The binder covered a mostly helical surface of a MarR family winged helix-turn-helix transcriptional regulator from Stenotrophomonas. At its centre, small alanine and glycine residues lay beside methionine and leucine, with two neighbouring arginines on one side and an aspartate-bearing loop on the other. Nothing was measured in a laboratory: every structure and outcome was a computer prediction.

Target sequence: MKPGSRKFPEIEQLLALARLVRKRLDEQLDEIGLDTNMYLAMSEIDRLCKRGSHAIRANVAKSLGMSPTSMTGIYRRLDAAGLIEERQDEPIFFDSTRQKYARLSDNGKKLLGRANDAWEKINVSYLGDLKDRQLKDFSSSMAVIRSALESNDGLA

Starting nanobody (VHH) sequence: QVKLQESGGGLVQPGESLTLSCAVSVRPASNMVLGWYRQAPGKQREMVASILGGDVTNYLDSVKGRFTVSRDNTKNTVKLQMNSLKPEDTAIYYCNAAFDSGGRDYEYWGQGTQVTVSS

Structure prediction before any mutation:
Amino acid sequence: MKPGSRKFPEIEQLLALARLVRKRLDEQLDEIGLDTNMYLAMSEIDRLCKRGSHAIRANVAKSLGMSPTSMTGIYRRLDAAGLIEERQDEPIFFDSTRQKYARLSDNGKKLLGRANDAWEKINVSYLGDLKDRQLKDFSSSMAVIRSALESNDGLA
Amino acid sequence: QVKLQESGGGLVQPGESLTLSCAVSVRPASNMVLGWYRQAPGKQREMVASILGGDVTNYLDSVKGRFTVSRDNTKNTVKLQMNSLKPEDTAIYYCNAAFDSGGRDYEYWGQGTQVTVSS
Repeated sequence: MKPGSRKFPEIEQLLALARLVRKRLDEQLDEIGLDTNMYLAMSEIDRLCKRGSHAIRANVAKSLGMSPTSMTGIYRRLDAAGLIEERQDEPIFFDSTRQKYARLSDNGKKLLGRANDAWEKINVSYLGDLKDRQLKDFSSSMAVIRSALESNDGLA
Repeated sequence: QVKLQESGGGLVQPGESLTLSCAVSVRPASNMVLGWYRQAPGKQREMVASILGGDVTNYLDSVKGRFTVSRDNTKNTVKLQMNSLKPEDTAIYYCNAAFDSGGRDYEYWGQGTQVTVSS
């Protein structure tokens, strides 16, 4: 290996793993009419709402590594299907347009629940052999990688 | 690329029924949101009914219980059964398809069909 260079085969493995995971998720979601991007957006909206945060479109896009244009299209499809509702805080100030956010509708929560049941099968079948420490290390490592990737976008 | 053609519009009396049909030029994917929108004179276009997959439907409140949306992927059609029609249902009705392919968002519209409910 040349001085100052490092090969990280883990990045190639991550890309391959992501493709396999997406394939399995798409197979489970097909029957209920969702694609992976709709599912991921619904899951992130739900996560933010349960944590007391607003699911502002730009923030959901950033969280999922998606472009604003892609997220706009996903939100439009979710809204047309009646799976989300847009909300806005009571404004006392001029910047109310940045306060628009989504919440899952009752139908959206039900559909996400069906999707999560399908996803749980994948977790049990393919991830159930991982110990809690392995899952923690995996999550921590992904967070470090993600932060590095986002810092390069932010510094450019 | 995806072409949508509506049919079944016309002039009817209050309380009568119509079935709108939308021919889709391709077999609709399961992640495709197929829908019906309408626009009355002087009003903004509004979603009337939509269907995702085979069983996820959404309706405008004023048409719930009167209108039923359905899709037949083997015949590449989306239908809107409109019962108990009222004069306020008078509008041009448009078929719409929205979906993601390869990470890109696509939306297509039909040319519209007129529904007139005489008062």

Residues are numbered sequentially along each chain, not by an antibody scheme. All edits were made in the binder, and each design was built from, and compared with, the best design so far.

Design 1 carried N31D and ranked far worse. In CDR1, Asn31 had hydrogen-bonded to and rested against target Asp35, whereas the variant could not be placed reliably on the target. Aspartate is nearly the same shape as asparagine but negatively charged and unable to donate that bond, so repulsion from Asp35 was a likely cause.

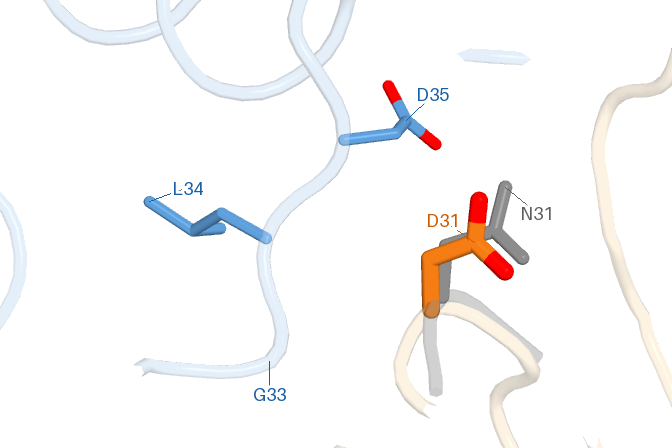
N31D beside target Gly33, Leu34 and Asp35, with the old side chain gray, the new one orange and target residues blue. Only one of the repeated predictions is pictured each time, with dashes for its possible hydrogen bonds; the text goes by what most predictions agree on, which may be fewer bonds.

Design 2 combined S50H and L52I in CDR2 and also ranked far worse. Ser50 had hydrogen-bonded to the backbone of target Ala80, and Leu52 had lain against target Gly33 and Ala81. No dependable complex emerged. A bulky histidine or a β-branched isoleucine may have fitted poorly so near the target's backbone.

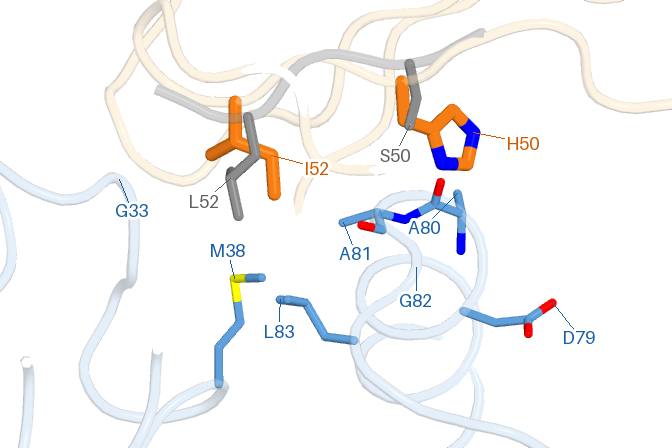
S50H and L52I, overlaid on the earlier pose, near target Gly33, Met38, Ala80 and Ala81.

With N31Q, L52T, D105G and Y106F, design 3 ranked far worse. Its position on the target was uncertain. Besides altering the contacts of residues 31 and 52, the edits removed Asp105 in CDR3, which had covered target Gly73 and formed salt bridges with target Arg76 and Arg77. Tyr106 had only grazed Arg76. No single edit could be blamed.

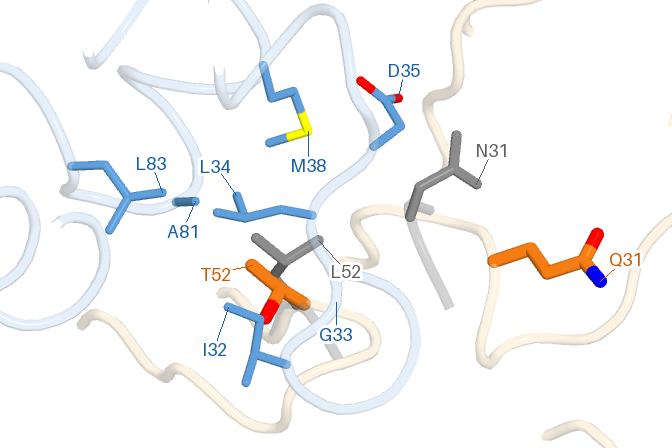
N31Q and L52T, overlaid on the earlier pose, near target Gly33, Asp35 and Ala81.

Design 4 introduced F99R and D100T in CDR3 and ranked far worse. Phe99 had brushed target Arg77, and Asp100 had sat near the like-charged target Asp35. Although that repulsion was removed, no convincing pose was predicted. Making the loop more positive near Arg77, or losing the phenylalanine's support, may have outweighed the relief.

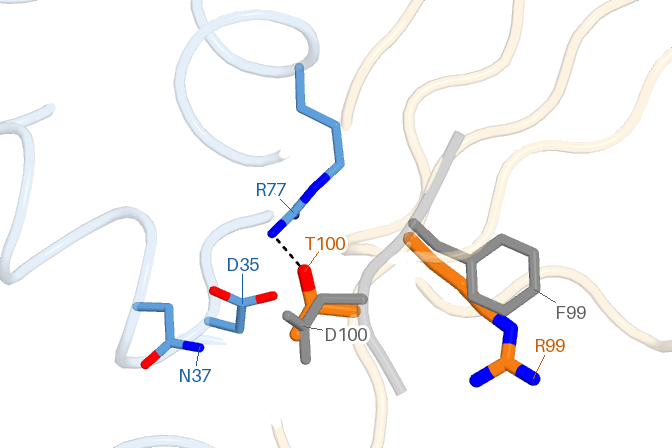
F99R and D100T with target Asp35, Asn37 and Arg77.

V56T and S101Y gave design 5, which ranked worse. Val56 in CDR2 had leaned on target Leu111, but the similarly shaped, more polar threonine only skimmed target Ala81, Leu83 and Leu111. Neither residue at position 101 kept a contact. Binder Asp100 gained a salt bridge with target Arg77, yet the weaker hydrophobic contact plausibly mattered more.

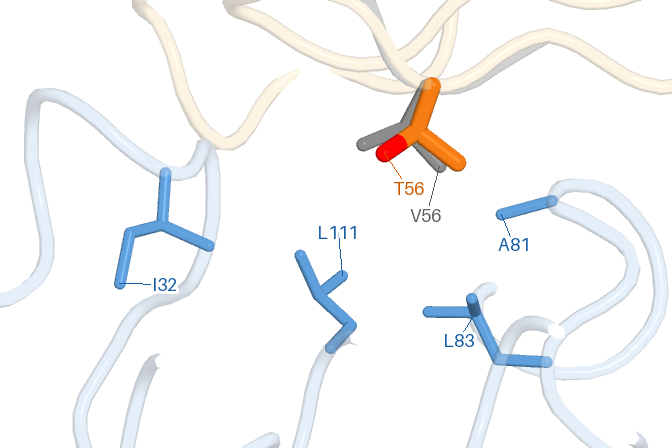
V56T among target Ile32, Ala81, Leu83 and Leu111.

Design 6, with N31T and D55E, ranked better and became the best design so far. Thr31 gave up the hydrogen bond to target Asp35 but nestled along target Gly33, Leu34 and Asp35. Glu55 in CDR2 kept the aspartate's salt bridge with target Arg114. Binder Val33 also reached target Ala81, and Asp100 paired with target Arg77. Threonine's broader fit was a plausible explanation, although it was not tested alone.

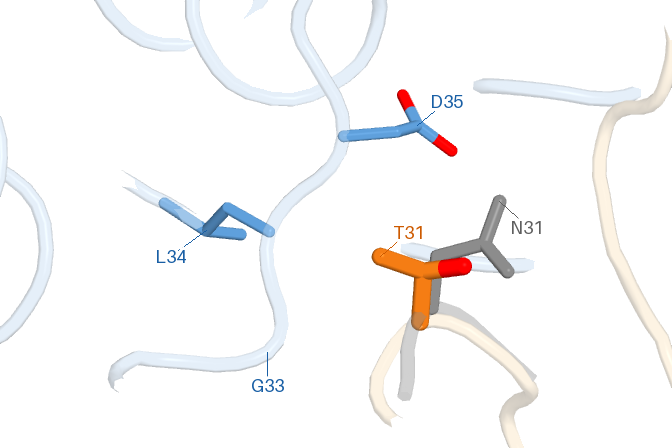
N31T beside target Gly33, Leu34 and Asp35.

Design 7 added S50I, E55Y, D105W and E107Q, and it ranked far worse. Ile50 traded the bond to target Ala80 for contact with Ala81. Tyr55 lay against target Ile32, Leu111 and Arg114, Trp105 lay against target Arg76, Arg77 and Ala80, and Gln107 lost hold of Arg76. The salt bridges from all three acidic residues were gone. The binder shifted, gaining backbone hydrogen bonds through Thr57 but loosening CDR1, and the new contacts apparently did not compensate.

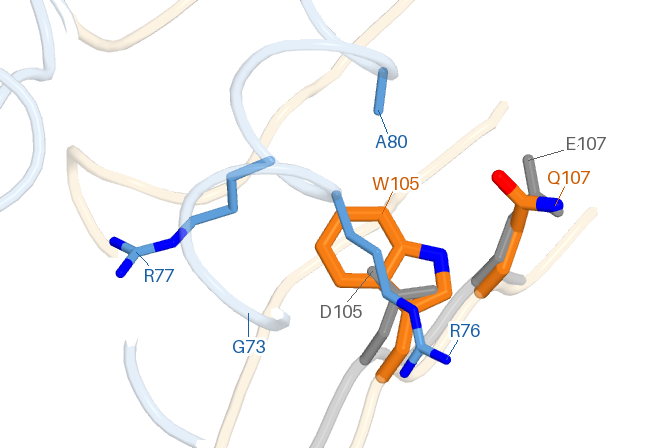
D105W and E107Q near target Gly73, Arg76, Arg77 and Ala80, with the old binder overlaid on the new pose.

S50G, L52Y, N58T and D105V together made design 8 rank far worse. The prediction settled on no trustworthy arrangement. Ser50 and Asn58 had both hydrogen-bonded to the backbone of target Ala80, so replacing both may have unanchored CDR2. A larger ring at 52 and the lost charge at 105 could also have contributed.

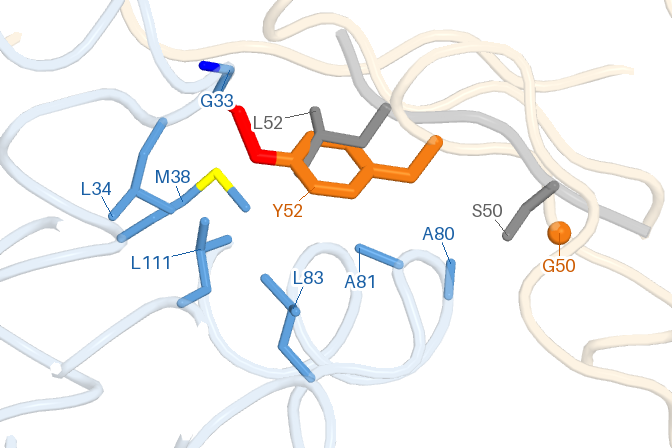
S50G and L52Y near target Gly33, Met38, Ala80 and Ala81.

Design 9 paired S30K with D105W and ranked far worse. Ser30 in CDR1 had hydrogen-bonded to both the backbone and side chain of target Asp30, and Asp105 had faced the target's arginines. The variant's placement was unreliable. Lysine, despite its complementary charge, may have been too long to reproduce serine's bonds, or tryptophan too large for its site.

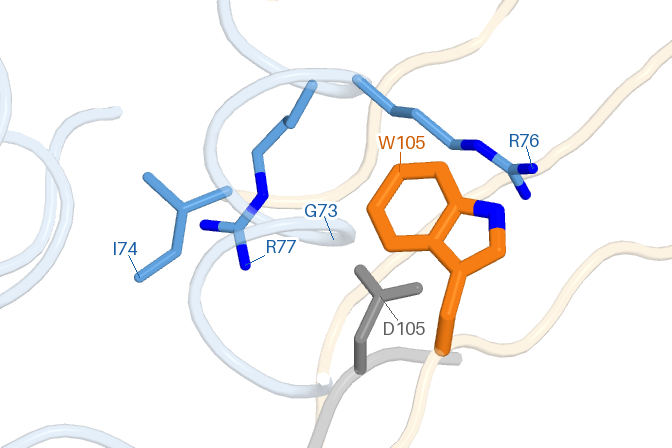
D105W beside target Gly73, Ile74, Arg76 and Arg77.

The single CDR3 edit A98L made design 10 rank better, and it was carried forward. Ala98 had touched only target Arg77, whereas leucine reached Arg76 as well. Binder Asp105 lost its salt bridge with Arg76, Glu107 fitted less closely against that arginine, and Asp100 lost a hydrogen bond to target Asn37. The gain despite these losses suggested that the arginines' hydrocarbon stems offered a useful surface for a nonpolar side chain.

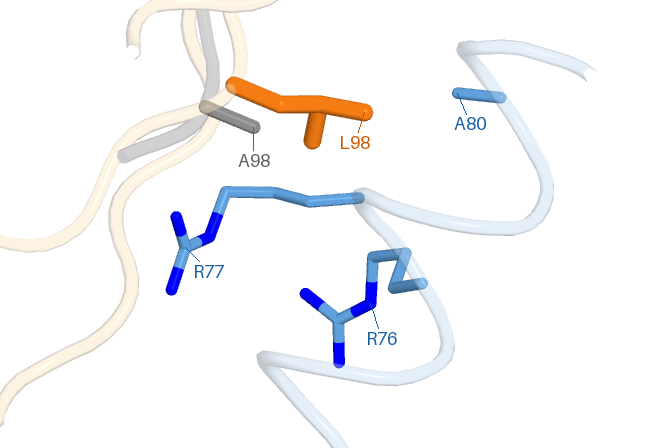
A98L beside target Arg76, Arg77 and Ala80.

Design 11 brought in P28L, G54P, S101R and D105F and ranked better, so all four were retained. Asp105 had by then contacted only target Gly73, while phenylalanine covered both Gly73 and Arg76. Pro54 just reached target Glu31, and positions 28 and 101 remained without lasting contacts. The backbone of binder Thr31 gained a hydrogen bond to target Arg77, and Asp100 no longer crowded target Asp35. The ring probably suited the flat patch at the glycine, but its share of the gain was unknown.

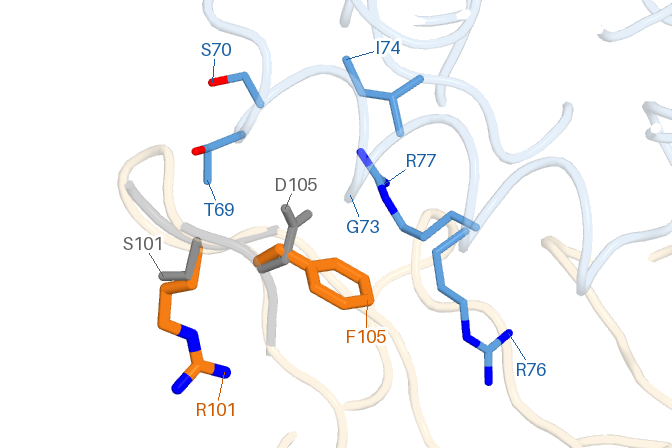
D105F and S101R near target Ser70, Gly73, Arg76 and Arg77.

With N58F, design 12 ranked about the same and was not adopted. Phenylalanine lost the hydrogen bond to target Ala80 but stayed against target Ala81 and Gly82, and binder Met47 came into contact with Ala80. Nonpolar contact seemed to offset the missing bond.

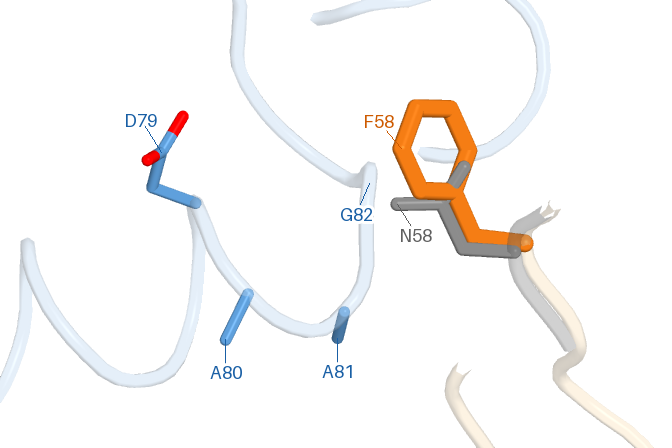
N58F beside target Asp79, Ala80, Ala81 and Gly82.

Design 13 carried E107D and ranked level with the best design so far, which kept its place. The shorter aspartate preserved the salt bridge with target Arg76, suggesting that either length could deliver the charge.

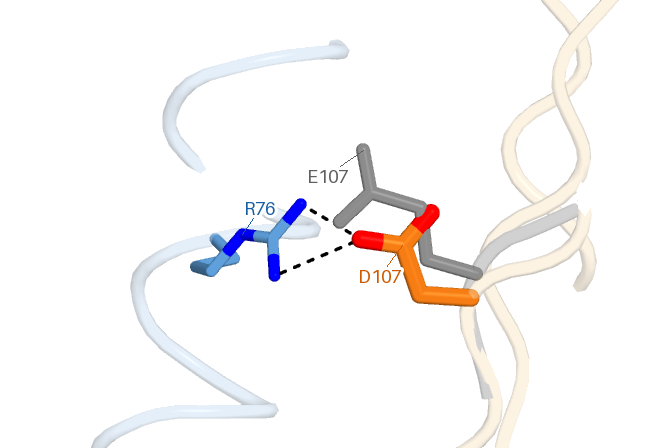
E107D facing target Arg76.

Design 14 combined S30N, V33N, L52F and N58A and ranked far worse. Asn30 kept only the backbone hydrogen bond to target Asp30. Asn33 hydrogen-bonded to target Arg77 but lost valine's contacts with target Ala80 and Ala81. Phe52 spread further, to target Leu34, Leu83 and Leu111, while Ala58 lost the Ala80 bond and hardly reached Ala81. Binder Thr31 slipped from target Leu34 and Asp35. Poorer coverage of the two alanines may have outweighed the additions.

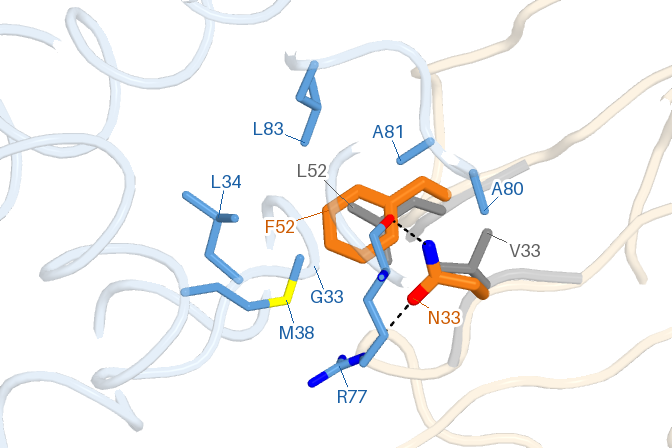
V33N and L52F among target Gly33, Met38, Arg77, Ala80 and Ala81.

Design 15, carrying T31G, V33I, G53T and E107K, ranked worse. Gly31 gained a backbone hydrogen bond with target Gly33 but lost threonine's contacts with target Leu34 and Asp35. Ile33 kept valine's partners, Thr53 remained peripheral, and binder Leu52 left target Ala81. Lys107 replaced the salt bridge to target Arg76 with a like charge that made no stable contact. These losses probably exceeded the gains, which included Asp100 pairing with target Arg77.

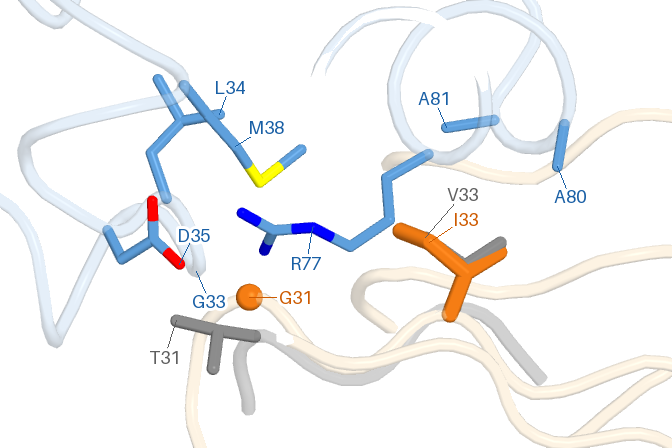
T31G and V33I near target Gly33, Leu34, Asp35, Arg77 and Ala81.

Design 11 was the best overall. Carrying P28L, N31T, G54P, D55E, A98L, S101R and D105F, it ranked far better than the start and had a confidently predicted interface.

Its sequence: QVKLQESGGGLVQPGESLTLSCAVSVRLASTMVLGWYRQAPGKQREMVASILGPEVTNYLDSVKGRFTVSRDNTKNTVKLQMNSLKPEDTAIYYCNALFDRGGRFYEYWGQGTQVTVSS

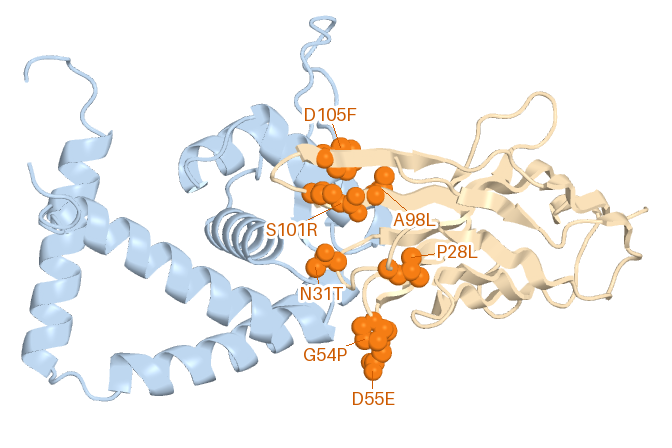
The whole complex, with the target pale blue, the binder pale orange and side chains that differ from the start as orange spheres.

For this target, the predictions favored nonpolar cover for its arginine pair and nearby small residues, edged with polar contacts. Binder Leu98 lay against target Arg76 and Arg77, and Phe105 against Gly73 and Arg76, while framework Tyr37 hydrogen-bonded to Arg76 and either acidic residue at 107 paired with it. Binder Val33, Leu52 and Val56 supplied medium-sized hydrophobic side chains for target Ala80, Ala81, Met38 and Leu111. Short hydroxyl side chains suited binder positions 30, 31 and 50, facing target Asp30, the Leu34–Asp35 loop and the Ala80 backbone, respectively. Position 58 accepted asparagine or phenylalanine.

The clearest feature to avoid was aspartate at binder position 31, beside target Asp35. On weaker evidence, since these edits came in groups, the predictions also disfavored replacing Ser30, Ser50 or Leu52, placing polar residues at 33 or 56, using tryptophan at 105, and removing the negative charge at 107.